# Substitutions in an antibody Fv against a phage protein

Our target is a phage protein from bacteria: MKIITDKLTLNELNALAANIFGNMVKAVVDVNREIIAVDAELHSDLEALLLENGSKQKDLWGINFYPELKGDEFVEFDSMINVRPSHGNKSRGVDNKEICSKIIEIVAKRVK

We start from this Fv, with its heavy (HC) and light (LC) chains each numbered sequentially: VH: QVQLQESGPGLVKPSQTLSLTCSFSGFSLSTSDVEVGWIRQPSGKGLEWLAYIDYTGDEFYNPSLKSRLTISKDTSKNQVSLKITSVTAADTAVYFCARRINMKDDYWGQGTLVTVSS VL: DIQMTQSTSSLSASVGDRVTITCRASQRVSFFVAWYQQKPGKAVKLLIYYADELKSGVPSRFSGSGSGTDYTLTISSLQQEDFATYFCQQRYLMTVTFGQGTKLEIK

Backbone model:
């Protein structure tokens, strides 16, 4: 598990995918601090890492990277940690388009 | 009311550096998620994104032009500047600045024409 | 890099017509598509963001639709003030490209 506060290269992302899932890397994004935790078997472990690192749960969103895919398939909004009906998110995705947009902006800054 | 206004030299000679300034009001670049950037339009052609600078000072450049572009901000003056080095006739265009929030360019200036001619 | 293609460069229509302008992305861009209106001597205006969300203050006769690679802007009943050039834009992962524009002219 690693917290990305600067940059992660696409080559590094591919290497992480090869080690656990083959084609995918799990990640959790803090949309307020604009940082990403990557590389665990469970999104909940990445969530816990960020909470211990000073994040707030309301700012944390689960995603998946598919480093070999292009366009809108590169980032998948899918995690059980996203299911928060009391906070307005009812699906495993990210229901609010503004939050999706912010996540994609953060990904673009951190993953190159 | 959100407003942006471009200022530039009007005419620039080839091989020189083009400098542009965006002055804006009705918002601050210190506000979270706010970006200001530059788009240009050559006569009779489409729009081309150049660069954005965000509230943290992170800079984003069009990859095809990156080596020639420098964007900067002065948050206290509500200004964003763009420099384009080694200009040619292909850099003749109307230059717009725009505010971006959540990756949407919701307010634009009226544009300033820059002509590159010897 | 993601290309945005507006296959129609010019379109003639009359006041009251229903007009549809199309845009195709070279890769899938989900809802990260916006539509802009440009008139000579005026600031460019954002009409639609997130593919189908109407910007506040834009008349309800404007609508957007589409997903994946194919997107449309629709004007349900054309008004005199709607004669302008319309651009689509994608903005996925900080790459920003515009379509080449569709000029809507009076018939």

Every structure and binding effect we discuss is a computed prediction, with nothing measured.

## Round 1: HC N102L and LC S30G

Together, HC N102L and LC S30G rank higher than the start, so this variant becomes our template, the best design so far. In CDR-H3, leucine gives up a hydrogen bond to target E98 but lies against both E98 and K102, plausibly using their aliphatic stems. In CDR-L1, glycine keeps the backbone hydrogen bond to target D72 without serine's packing. We cannot divide the credit here.

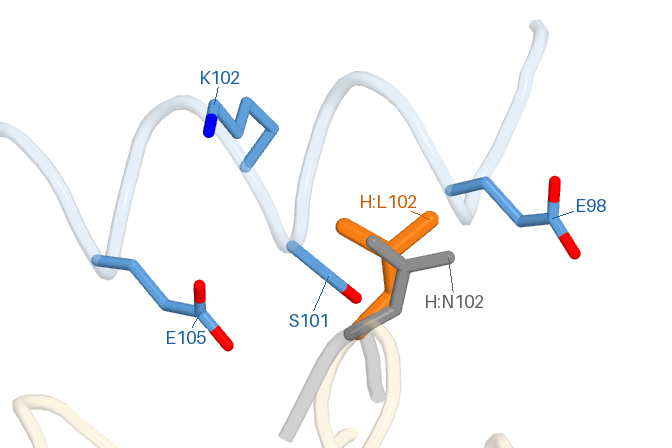
HC N102L, with the old side chain gray and the new one orange, beside target E98, S101, K102 and E105 in blue. Here and below, any dashes link polar atoms that lie close in one sampled model; only those that persist from model to model count as bonds in the text.

## Round 2: HC D33R and LC Y50K

With HC D33R and LC Y50K, predicted affinity falls sharply, and we keep the template. HC D33 normally forms a salt bridge with target K102, while LC Y50 rests on target K97, E98 and S101. The variant cannot be placed reliably, so its contacts are unknown. Repulsion is a reasonable guess, since each new positive charge would face a target lysine.

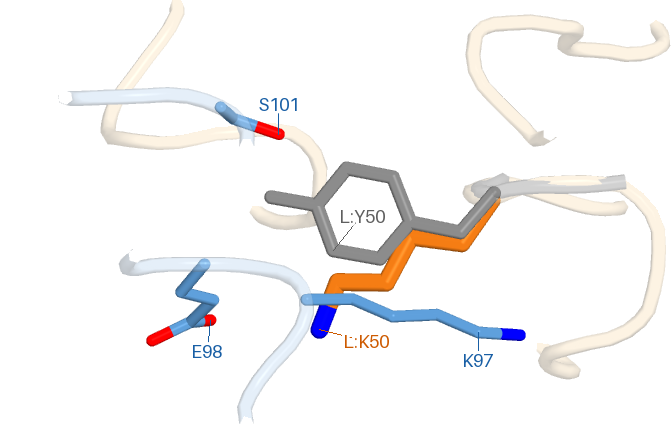
LC Y50K, laid onto the template's pose, with target K97, E98 and S101.

## Round 3: HC Y55N and LC Y92Q

HC Y55N with LC Y92Q underperforms in silico and is set aside. In CDR-H2, we lose the hydrogen bonds to target E34 and K102. In CDR-L3, glutamine still bonds to the backbone of target G71 but no longer covers D72 and I104. Either missing ring could be responsible.

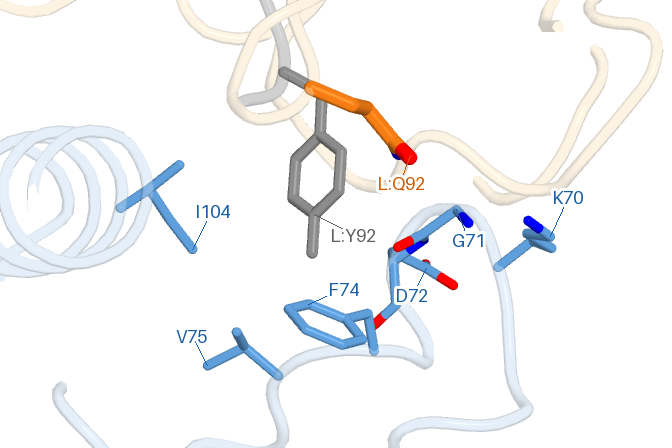
LC Y92Q with target G71, D72, V75 and I104.

## Round 4: HC F60W and LC F32T

HC F60W and LC F32T leave the ranking about level, so the template stays. Tryptophan extends the contact from target K109 to A108 and K112. Threonine only grazes target I104, where phenylalanine lay against both S101 and I104. A gain may offset a loss, or neither may matter much.

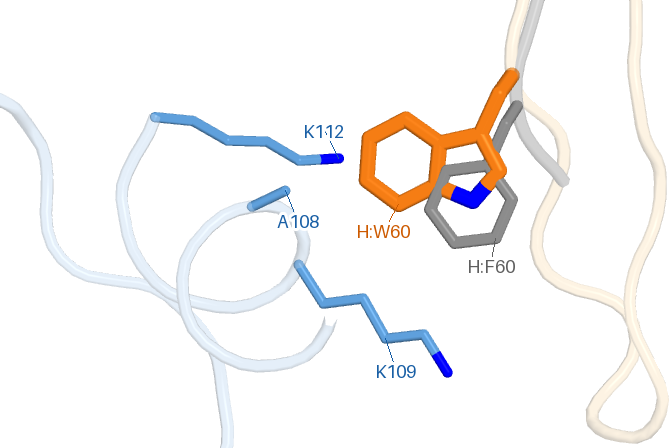
HC F60W with target A108, K109 and K112.

## Round 5: LC F31D

LC F31D alone is expected to be a much weaker binder, and we drop it. This CDR-L1 phenylalanine sits against the target helix at K97 and C100. Aspartate finds no lasting contact, and the salt bridge from LC E53 to target K97 also disappears. A nearby lysine might seem to invite an acid, but this spot apparently prefers nonpolar surface.

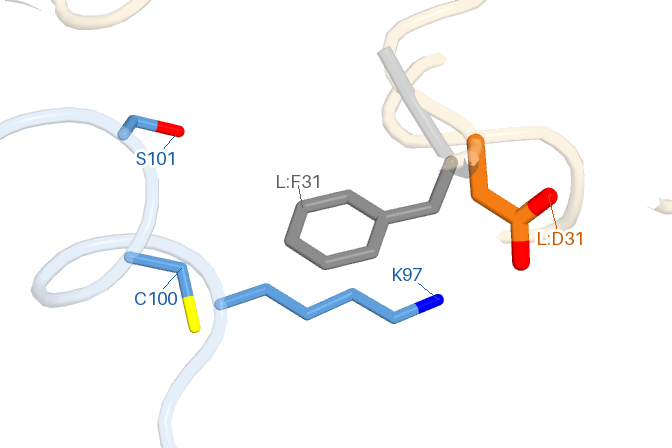
LC F31D with target K97, C100 and S101.

## Round 6: HC E35A and LC R28K

HC E35A with LC R28K outperforms the template in silico, and we carry both forward. Alanine removes a negative charge near target E105, which probably relieves repulsion. Lysine preserves the backbone hydrogen bond to target D72 while moving the salt bridge from D72 to E73. Either substitution could supply the gain.

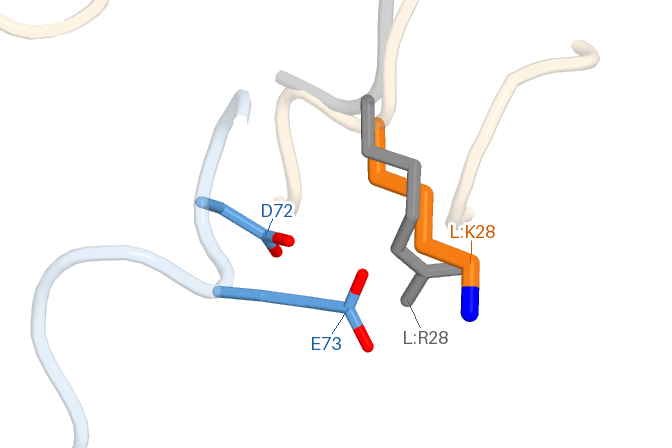
LC R28K with target D72 and E73.

## Round 7: LC L93H

LC L93H is expected to hurt, so leucine stays. Consider what this CDR-L3 leucine touches: target F74, I104, V107 and A108, all hydrophobic. Histidine holds none of them consistently, presumably because its polar ring is a poor match for that patch.

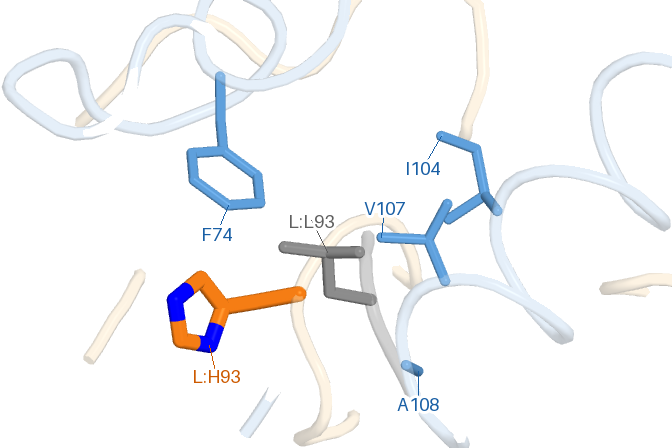
LC L93H with target F74, I104, V107 and A108.

## Round 8: LC K55Q

Predicted affinity is essentially unchanged by LC K55Q, and we do not adopt it. Neither residue at this CDR-L2 position engages the target. Elsewhere, the salt bridge between HC K104 and target E98 drops out without evident cost.

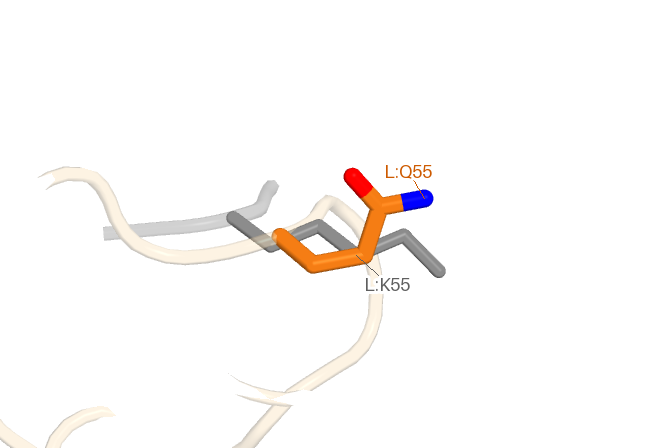
LC K55Q, with no target residue close enough to be drawn.

## Round 9: LC K28P and LC L93F

The pair LC K28P and LC L93F ranks lower, leaving the template in place. Proline retains the backbone hydrogen bond with target D72 but loses the salt bridge to E73. Phenylalanine meets the same hydrophobic residues as leucine. The cost could lie in the lost charge, a stiffer loop or the bulkier ring.

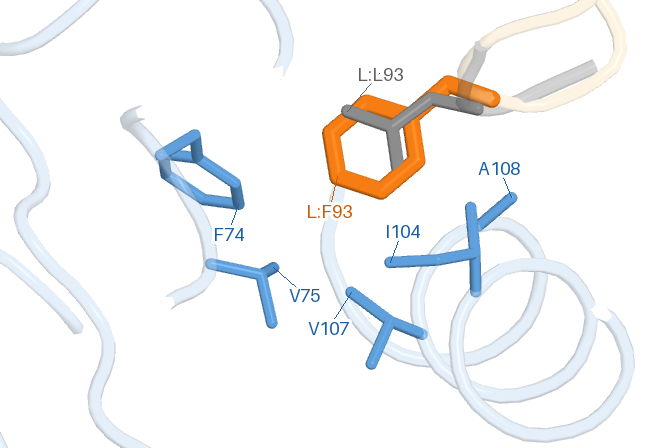
LC L93F with target F74, I104, V107 and A108.

## Round 10: LC K28H and LC V29H

LC K28H and LC V29H rank far lower, and neither is kept. LC H28 still hydrogen-bonds to target D72, but the backbone-to-backbone bond is gone, as are the contacts with target E73. LC H29, like valine, only brushes target D72. We might infer that the adjacent histidines disturb the shape of CDR-L1.

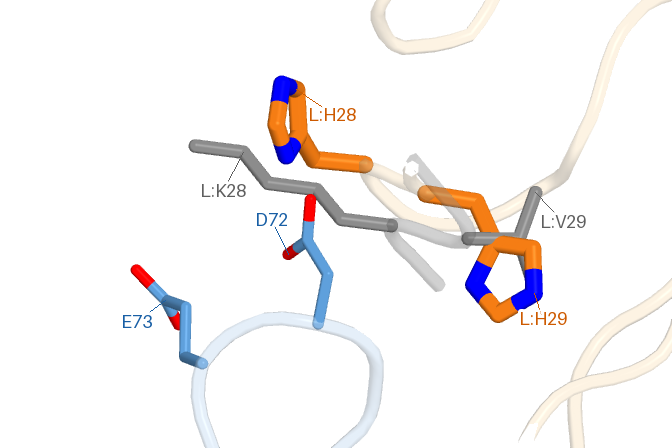
LC K28H and LC V29H with target D72 and E73.

## Round 11: LC K28R and LC G30S

When LC K28R and LC G30S restore two starting residues, predicted affinity falls, so the template stands. Arginine moves the salt bridge from target E73 back to D72. Serine presses against target D72, and the backbone hydrogen bond that glycine made is lost. This pair alone cannot tell us which matters.

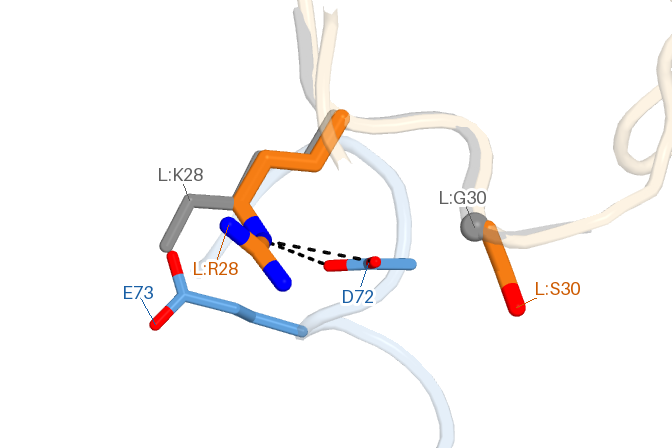
LC K28R and LC G30S with target D72 and E73.

## Round 12: HC M103S

HC M103S ranks about the same, and we stay with methionine. This CDR-H3 position exchanges packing against target S101 and I104 for a hydrogen bond to S101. The new bond may compensate, or the position may simply contribute little.

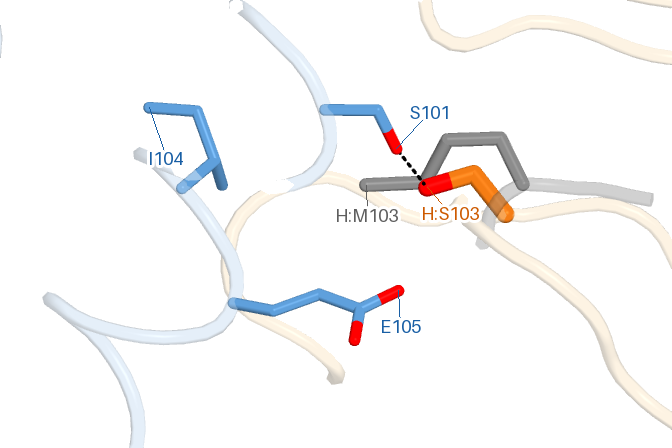
HC M103S with target S101, I104 and E105.

## Round 13: LC G30S

On its own, LC G30S is expected to be a weaker binder, so glycine remains. This time serine keeps the backbone hydrogen bond to target D72 and adds packing there, but LC K28 no longer lies against target E73. Now we have isolated a preference for glycine, perhaps because it lets CDR-L1 settle more comfortably against the target loop.

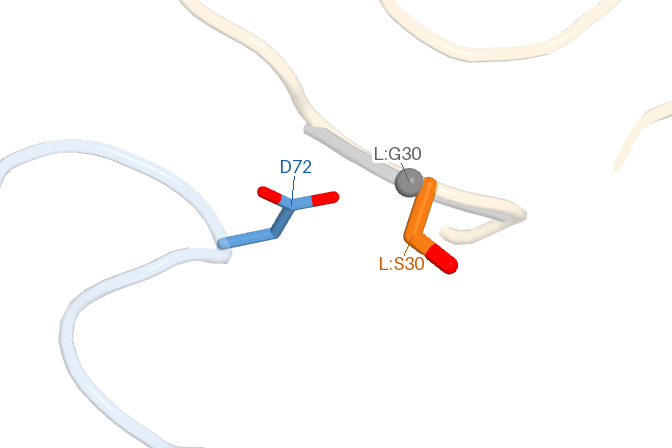
LC G30S with target D72.

## Round 14: LC V29Y

LC V29Y underperforms in silico and is left behind. Valine hardly reaches target D72, whereas tyrosine rests on target G71. But notice the neighbours: LC Q27 loses its hydrogen bond to the target G71 backbone, and LC K28 its packing against target E73. As in round 10, a larger residue here may distort the loop.

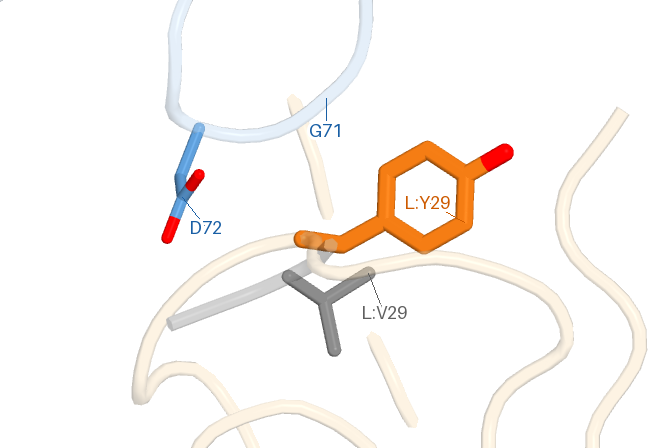
LC V29Y with target G71 and D72.

## Round 15: LC R91N

Predicted affinity rises with LC R91N, which joins the template. Neither the outgoing arginine nor the asparagine makes a persistent target contact from this CDR-L3 position. A hydrogen bond appears elsewhere, between HC T56 and target K109. The effect may be indirect, and the local contacts do not explain it.

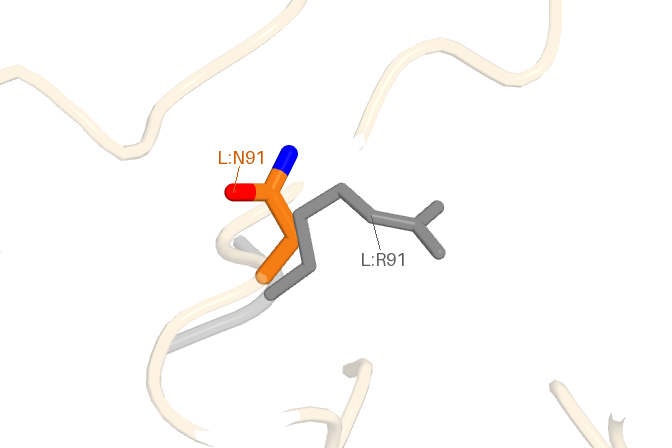
LC R91N, with no target residue near enough to be drawn.

## Round 16: HC F60Y and HC L102N

HC F60Y with HC L102N is expected to hurt, and we take neither. Tyrosine only skims target K109, where phenylalanine covered A108 and K109. Asparagine regains its hydrogen bond to target E98 but loses K102. Both reduce nonpolar contact, which fits round 1, although we cannot separate their effects.

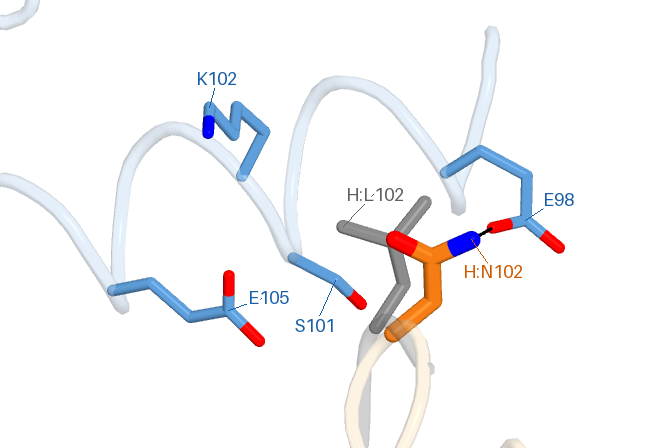
HC L102N with target E98, S101, K102 and E105.

## Round 17: HC D54G and HC Y55F

HC D54G and HC Y55F perform on a par with the template in silico, so it stays unchanged. Glycine removes a salt bridge to target K109. Phenylalanine gives up the hydrogen bonds to target E34 and K102, making only glancing contact with E34 and K109. These polar interactions look dispensable, perhaps partly because HC T56 and HC D58 also engage target K109.

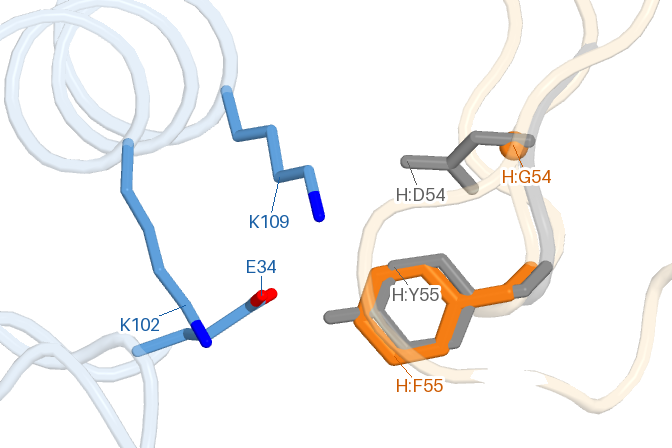
HC Y55F and HC D54G with target E34, K102 and K109.

## Round 18: LC Q27M and LC F31M

With LC Q27M and LC F31M, predicted affinity holds steady, and we retain the template. LC M27 lies against target K70 and G71, without glutamine's hydrogen bond to the G71 backbone. LC M31 covers target K97 and C100 as phenylalanine did. Set beside round 5, this suggests that nonpolar contact matters more here than aromaticity.

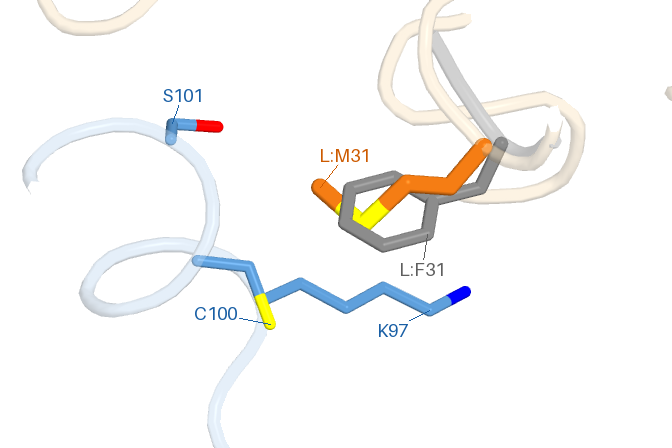
LC F31M with target K97, C100 and S101.

## The resulting design

Our best design overall is the template from round 15: VH: QVQLQESGPGLVKPSQTLSLTCSFSGFSLSTSDVAVGWIRQPSGKGLEWLAYIDYTGDEFYNPSLKSRLTISKDTSKNQVSLKITSVTAADTAVYFCARRILMKDDYWGQGTLVTVSS VL: DIQMTQSTSSLSASVGDRVTITCRASQKVGFFVAWYQQKPGKAVKLLIYYADELKSGVPSRFSGSGSGTDYTLTISSLQQEDFATYFCQQNYLMTVTFGQGTKLEIK

It carries HC E35A and N102L, together with LC R28K, S30G and R91N. It ranks far higher than the start, and its interface is predicted with confidence.

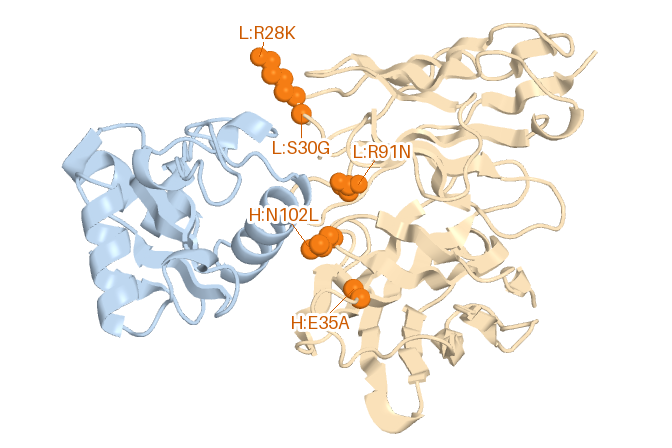
The whole final complex, with the target pale blue, the binder pale orange and the side chains that differ from the start as orange spheres.

## What this target wants from a binder

So what do the predictions favor? First, they favor nonpolar side chains along the target's helices. The clearest cases are leucine at LC 93, against target F74, I104, V107 and A108, and phenylalanine or apparently methionine at LC 31, against target K97 and C100. Paired substitutions lend less direct support to HC L102, HC F60, LC Y50 and LC Y92.

Second, they favor a compact CDR-L1 whose backbone bonds to target D72, with valine at LC 29 and glycine at LC 30. In our best design, LC K28 adds a salt bridge to target E73.

Third, they appear to favor matched charges: HC D33 facing target K102, LC D52 and LC E53 facing target K97, and a neutral HC 35 near target E105. They also prefer asparagine to arginine at LC 91, for unclear reasons, while HC 54, HC 103, LC 27 and LC 55 tolerate the substitutions tried.

Finally, the predictions argue against polar replacements at LC 31 and LC 93, bulky residues at LC 29, and probably new positive charges facing target K97 or K102.